The binder covers a patch of a bacterial S-adenosylmethionine decarboxylase proenzyme formed mainly by one helix and the loop that follows it. The helix offers a hydrophobic stretch with an acidic end, while the loop exposes backbone groups for hydrogen bonding.

Target sequence: MAEDVQHKHLIVRAEVSEPPKDKLDTKIWMMELIENIGMKLLKGPYAEYVTKEGNKGVTCVAIIETSHLAMHVWDEVDPALLQLDVYTCGPLDPQLVFSAMQVWKPVKIEWKFLDREYNLKQLDANPFPSPGGP

Starting binder: GDAERFLADLIARLDDEEYVRLIFRGKKALRARGYEDSDWTTEDYLEVAVEDARSRGAKTASEVVEALRELIREDR

Folding the sequences together gives this model.
Amino acid sequence: MAEDVQHKHLIVRAEVSEPPKDKLDTKIWMMELIENIGMKLLKGPYAEYVTKEGNKGVTCVAIIETSHLAMHVWDEVDPALLQLDVYTCGPLDPQLVFSAMQVWKPVKIEWKFLDREYNLKQLDANPFPSPGGP
Amino acid sequence: GDAERFLADLIARLDDEEYVRLIFRGKKALRARGYEDSDWTTEDYLEVAVEDARSRGAKTASEVVEALRELIREDR
Repeated sequence: MAEDVQHKHLIVRAEVSEPPKDKLDTKIWMMELIENIGMKLLKGPYAEYVTKEGNKGVTCVAIIETSHLAMHVWDEVDPALLQLDVYTCGPLDPQLVFSAMQVWKPVKIEWKFLDREYNLKQLDANPFPSPGGP
Repeated sequence: GDAERFLADLIARLDDEEYVRLIFRGKKALRARGYEDSDWTTEDYLEVAVEDARSRGAKTASEVVEALRELIREDR
């Protein structure tokens, strides 16, 4: 078994005042985050802007070695709803993710940080919804 | 100007994935030079990435595209 393999998962729900909308800009953002958290991009990122009324927003996903990132935005409300999954097979510093999100001017960030190796153990979380987070 | 025409011709030759990776390389290069993030434009990122291709001998838009494609493969 690989002794250095981890199973870290950061789950984020955010409300942002300046959401991403452009699929190319969103892909660039995700590539930068992947590099900054120390992961290797394997496939993508893939992004689309969903145009269905009531469900409009950008979606972006990436396959990394050996995990994934996924982001979904609902931009018909202000502040926009942003959902972000960051799952890594190595160490993950959630602050790097929150810092990257600042470009979207979050007014609320709710999150849970899990060790998924056994029992889906919660390592940390925002115990209350907070303005602006972290 | 001639620089603006060159960038437009370059962009027309790139697909979305190539464009995204080119911009990403430009951002990384500017950060390595110590520039502040908020000062950069998309044109700045493109020019920096093109500069890398030109330092390798590329002269025309076609040569720049080929050099950038090679650089993208090397990053994998």

Residues below belong to the binder unless marked as the target's. The starting design docks through its second helix. D16, Y19, V20 and I23 cover the region of target L24, K27 and I28. R21 lies against target M31 and hydrogen-bonds to the backbone of target G44, while F24 rests on target M31, E32 and E35. K27 and R31 form salt bridges with target E32, and K28 with target E35.

All structures and outcomes here are computed predictions, not laboratory measurements. Each round modifies the incumbent, the best design so far, and is judged against it.

## Round 1: K28T/R31F

K28T/R31F is predicted to weaken binding. Neither threonine nor phenylalanine can replace the salt bridges from K28 to target E35 and from R31 to target E32, and the variant has no reliable docked position. Lost charge complementarity is a likely cause, though the substitutions cannot be separated.

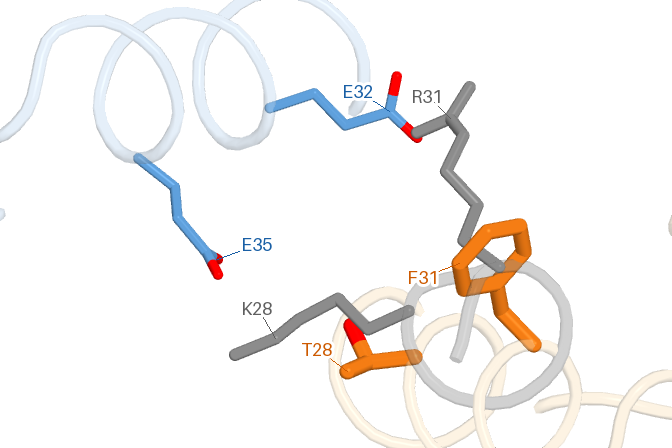
K28T/R31F beside target E32 and E35, with old side chains gray, new ones orange and target residues blue. In every panel, a dashed line is a polar contact in that particular model; the text goes by what most predictions agree on, which may be fewer bonds.

## Round 2: D16V/R21H/K28Y

D16V/R21H/K28Y is computed to be unfavorable. In the incumbent, D16 touches target L24, R21 reaches target M31 and G44, and K28 pairs with target E35. Histidine lacks arginine's reach and tyrosine lacks lysine's charge, but the variant's placement is too uncertain to show what matters.

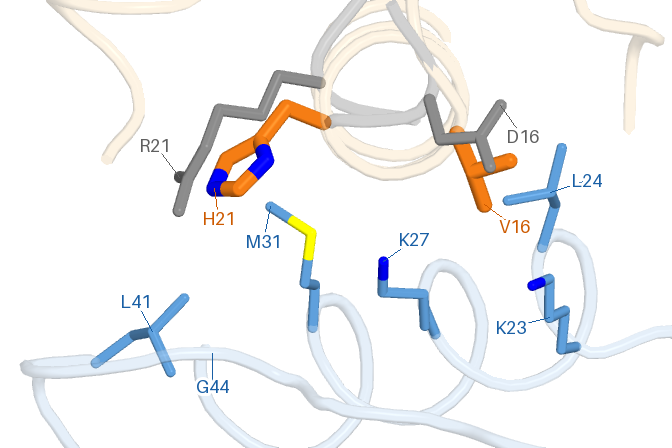
R21H and D16V overlaid on the earlier pose, near target L24, K27, M31 and G44.

## Round 3: Y19S/D75G

With Y19S/D75G, the design is predicted to bind better and becomes the incumbent. Serine gives up the tyrosine's contact with target L24, while G75 grazes target K40, where D75 had no lasting partner.

The contacts also shift elsewhere. E17 takes over from R21 in hydrogen-bonding to the backbone of target G44, and R21 meets target L41. I23 replaces D16 against target L24, and V20 leaves target I28. The gain may reflect this resettling, for which neither substitution can be singled out.

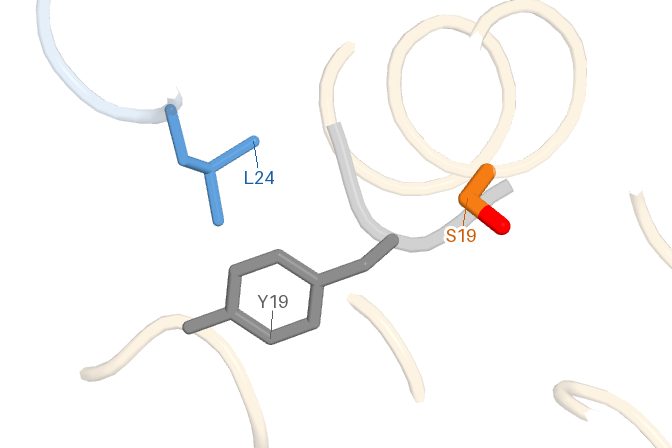
Y19S beside target L24.

## Round 4: R21E/K27E/K28D

R21E/K27E/K28D is predicted to be severely damaging. R21 lies against target M31 and L41 in the incumbent, while K27 and K28 pair with target E32 and E35. Reversing these charges would set carboxylates against an acidic surface, and repulsion plausibly explains why no convincing complex emerges.

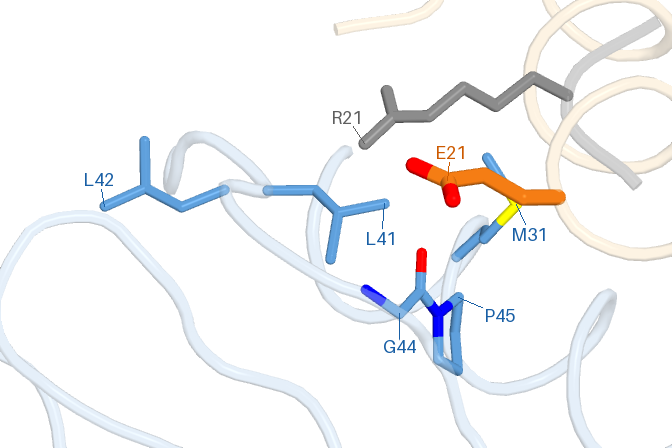
R21E overlaid on the earlier pose, near target M31, L41, L42 and G44.

## Round 5: K27Q/R31V

K27Q/R31V is expected to reduce affinity sharply. It removes the basic side chains paired with target E32, and the docking becomes uncertain. No negative charge is introduced, which suggests that simply leaving this glutamate without a counter-charge is costly.

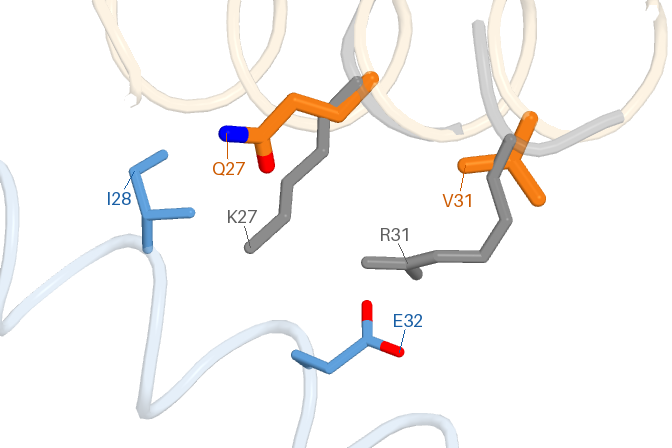
K27Q/R31V with target I28 and E32.

## Round 6: E17K/F24W/K28L

The E17K/F24W/K28L variant is predicted to bind far worse. It reverses the charge bonded to target G44, enlarges the ring lying on target M31, E32 and E35, and removes the salt bridge to target E35. Any of these could contribute, and there is no trustworthy arrangement to inspect.

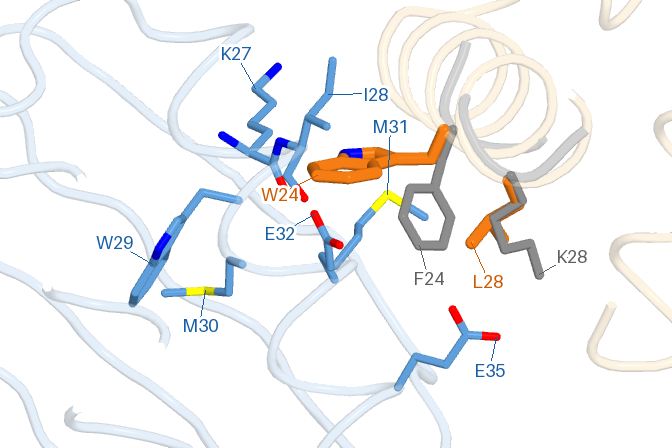
F24W and K28L overlaid on the earlier pose, near target I28, M31, E32 and E35.

## Round 7: V20S/I23V

V20S/I23V is predicted to strengthen binding and is carried forward. Where V20 leans on target K27 and M31, serine touches that lysine and hydrogen-bonds to it. V23 keeps the contact with target I28 but lets go of target L24.

Nearby, D16 gains a salt bridge to target K27, R21 hydrogen-bonds to the backbone of target L42 and G44, and D37 no longer sits close to the like-charged target E32. The smaller side chains may together let the helix settle where its polar groups find partners.

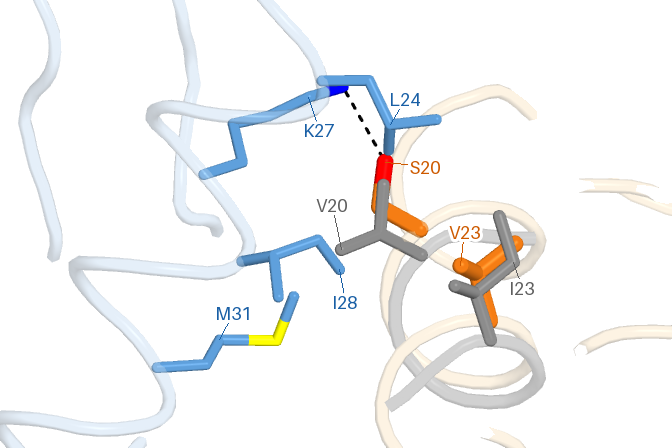
V20S/I23V among target L24, K27, I28 and M31.

## Round 8: E17Q/I72L

E17Q/I72L is computed to be strongly unfavorable. E17 hydrogen-bonds to target Y46 and the backbone of target G44. Glutamine still touches those residues but bonds to the backbone of target P45 instead. Position 72 has no persistent target contact before or after. The carboxylate is probably the better acceptor here, although an effect of L72 within the binder cannot be excluded.

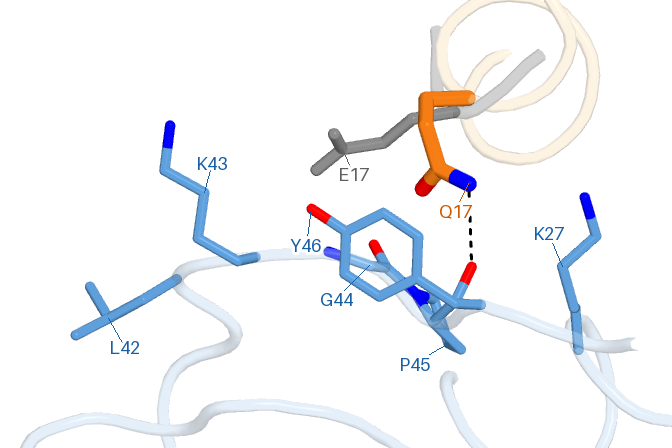
E17Q beside target G44, P45 and Y46.

## Round 9: R21K/V23I

R21K/V23I is predicted to weaken binding greatly. The variant cannot be placed with confidence. Arginine's broad guanidinium bonds to the backbone of target L42 and G44, a span that lysine would struggle to match. Isoleucine adds bulk facing target I28, but earlier incumbents accommodate it, so suspicion falls more on R21K.

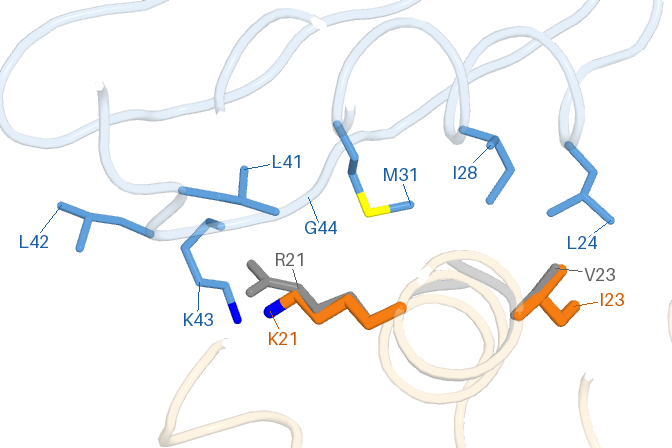
R21K/V23I with target I28, L41, L42 and G44.

## Round 10: E17R/K28M

E17R/K28M is expected to reduce affinity substantially. Arginine cannot accept hydrogen bonds as E17 can at target G44 and Y46. Methionine might retain the packing of K28 against target E35, but not its salt bridge. With no dependable docking, both explanations remain inferences.

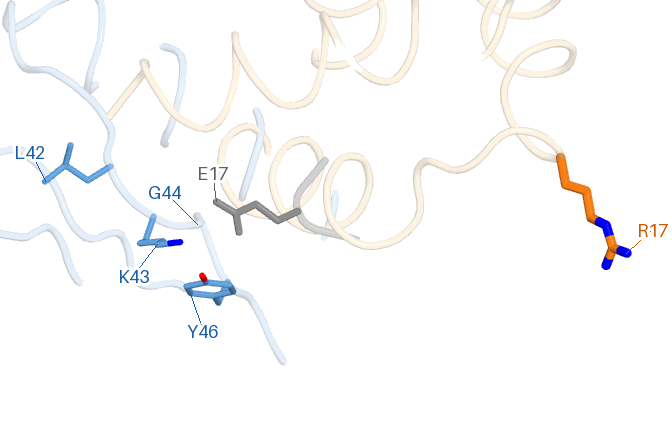
E17R overlaid on the earlier pose, near target K43, G44 and Y46.

## Round 11: D37P/W40M/E47L

D37P/W40M/E47L is predicted to be damaging. These positions, in a loop and the third helix, have no consistent target contact in either design, yet the salt bridge from K27 to target E32 disappears. An indirect effect on the binder's shape is possible, but the contacts do not identify its source.

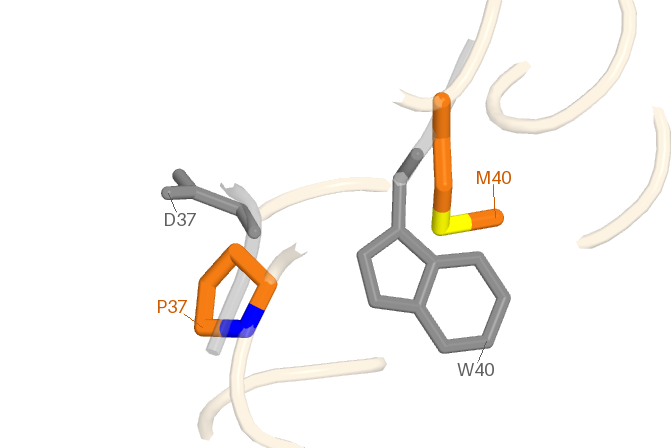
D37P and W40M, with no target residue near enough to draw.

## Round 12: D16E/V23A

With D16E/V23A, the design is predicted to bind much worse. Glutamate lengthens the side chain paired with target K27, and alanine removes the branches that rest on target I28. No well-defined complex results, suggesting that size matters at one or both sites even when chemical character is preserved.

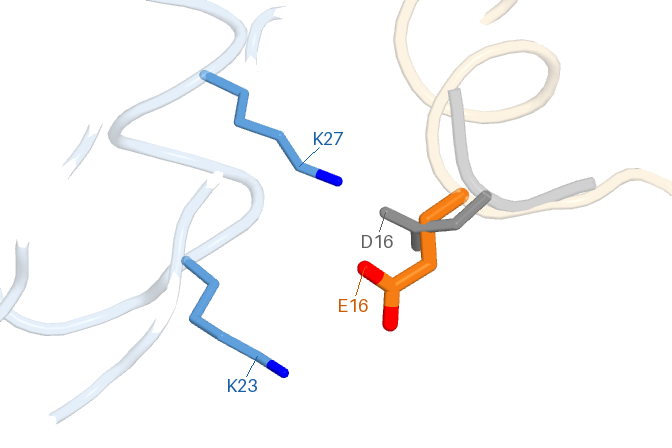
D16E beside target K23 and K27.

## Round 13: R21Q/K28E

R21Q/K28E is computed to be highly unfavorable. Glutamine is neutral and shorter than the arginine that reaches the backbone of target L42 and G44, while E28 would face target E35 with a like charge. Either could account for the failure to dock reliably.

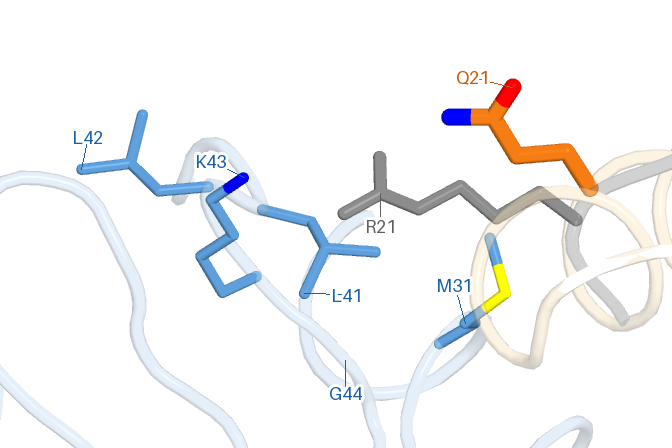
R21Q near target M31, L41, L42 and G44.

## Round 14: E17N/K28E/I72R

E17N/K28E/I72R is predicted to weaken binding severely. Asparagine may fall short of target G44 and Y46, and the charge opposite target E35 is again reversed. I72 has no regular target partner, though arginine there might disturb the binder's own packing. The variant's position on the target remains unresolved.

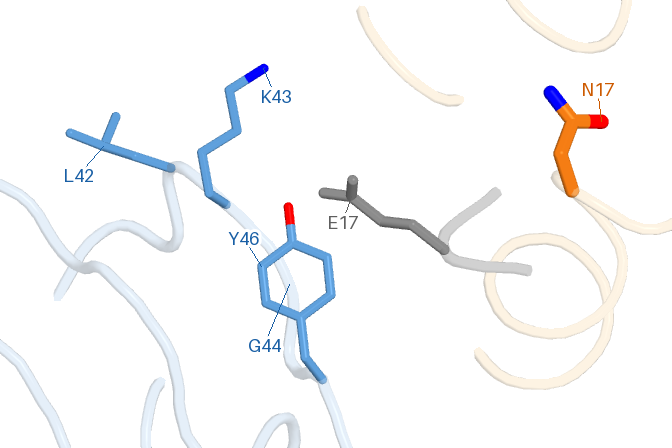
E17N overlaid on the earlier pose, near target K43, G44 and Y46.

## Round 15: T42I/G75L

T42I/G75L is expected to reduce affinity. T42 sits against target L24 and G75 brushes target K40 and L41, but neither larger replacement keeps those contacts. F24 also leaves target I28, and K27 loses its salt bridge to target E32. Added bulk at either site may shift the binder.

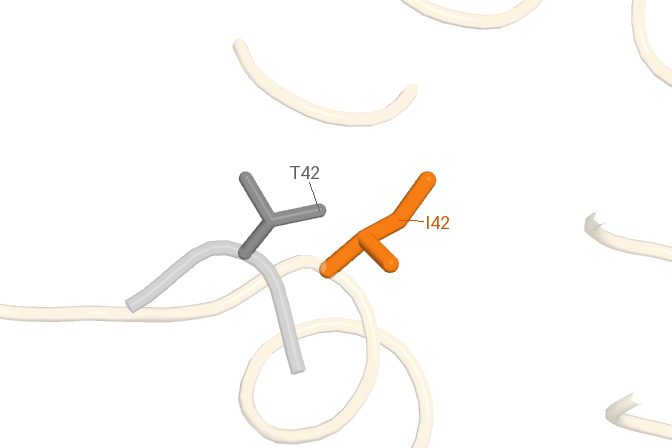
T42I, with the old binder overlaid on the new pose and no target residue near enough to draw.

## Round 16: S19Y/Y45M

S19Y/Y45M is predicted to be advantageous, giving a new incumbent. The restored tyrosine covers target L24, which serine does not reach, while position 45 stays out of steady contact. Burying a leucine under a ring is chemically reasonable. However, removing this tyrosine accompanies a gain in round 3, and each change comes with another substitution, so its own contribution is unsettled.

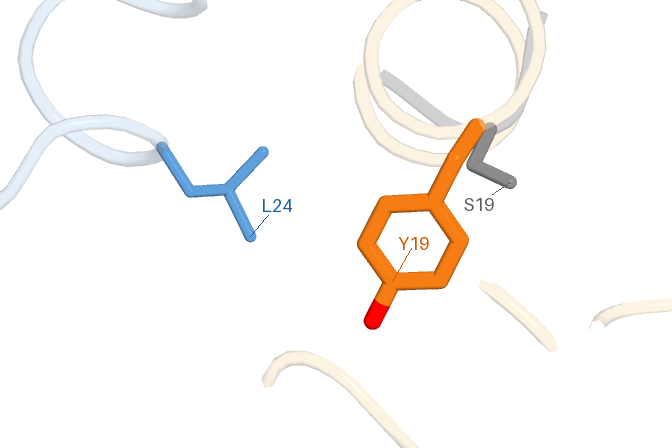
S19Y beside target L24.

## Round 17: E17L/R31Q

The E17L/R31Q variant is predicted to bind worse. Leucine still touches target G44 but cannot reproduce the hydrogen bonds to it and target Y46, and R21 loses its bond to target L42. Q31 holds target E32 through a hydrogen bond in place of a salt bridge. K28 gains a salt bridge to that glutamate, perhaps compensating in part.

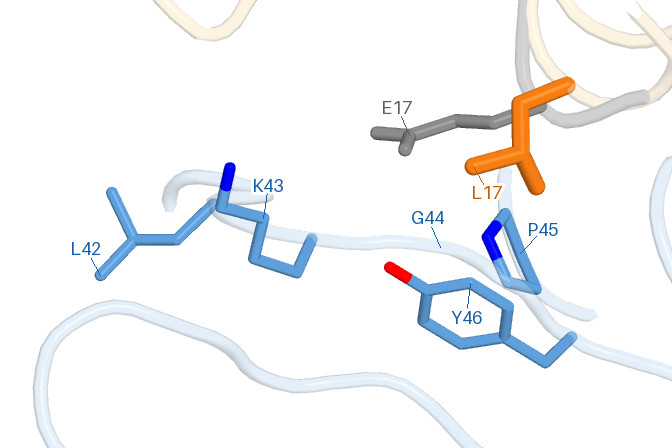
E17L near target L42, G44 and Y46.

## Round 18: W40M/T42V/A61V

W40M/T42V/A61V is expected to enhance affinity and is kept. T42 only skims target L24 in the incumbent, whereas valine nestles against it. Swapping a hydroxyl for a methyl adds hydrophobic surface without the extra bulk of isoleucine, which may explain the contrast with round 15. Positions 40 and 61 make no lasting target contact before or after, but could contribute indirectly.

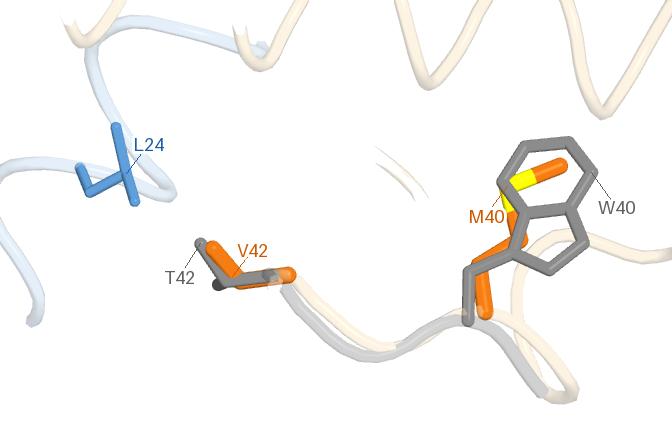
T42V and W40M with target L24.

## The resulting design

The round 18 design is the best overall and is predicted to bind far better than the start, with a confidently modelled interface. It carries V20S/I23V/W40M/T42V/Y45M/A61V/D75G, with Y19 restored.

Final binder: GDAERFLADLIARLDDEEYSRLVFRGKKALRARGYEDSDMTVEDMLEVAVEDARSRGAKTVSEVVEALRELIREGR

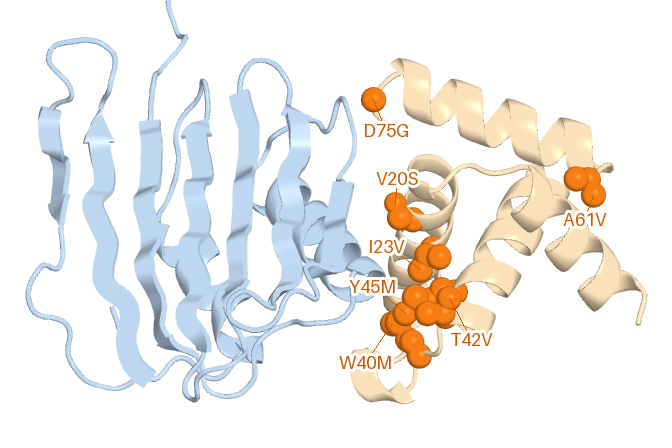
The final complex, with the target pale blue, the binder pale orange and side chains that differ from the start as orange spheres.

## What this target wants

The predictions favor a helix that matches each zone of the patch. At the acidic end, they favor long basic side chains: K27 and R31 for target E32, and K28 for target E35. At the target's loop and adjoining strand, they favor specific hydrogen bonding, from the E17 carboxylate to target G44 and Y46 and from the R21 guanidinium to the backbone of target L42 and G44.

Along the hydrophobic stretch, the favored arrangement puts F24 over target I28 and M31, a modestly sized V23 against target I28, and Y19 and V42 around target L24. Target K27 is met by acidic D16 and small, polar S20.

The predictions argue against neutralizing or reversing the basic cluster and against replacing E17 or R21, even with close relatives. They also urge caution in lengthening D16, trimming V23 or adding bulk at positions 42 and 75. Because every round combines substitutions, these preferences are best supported where several variants agree.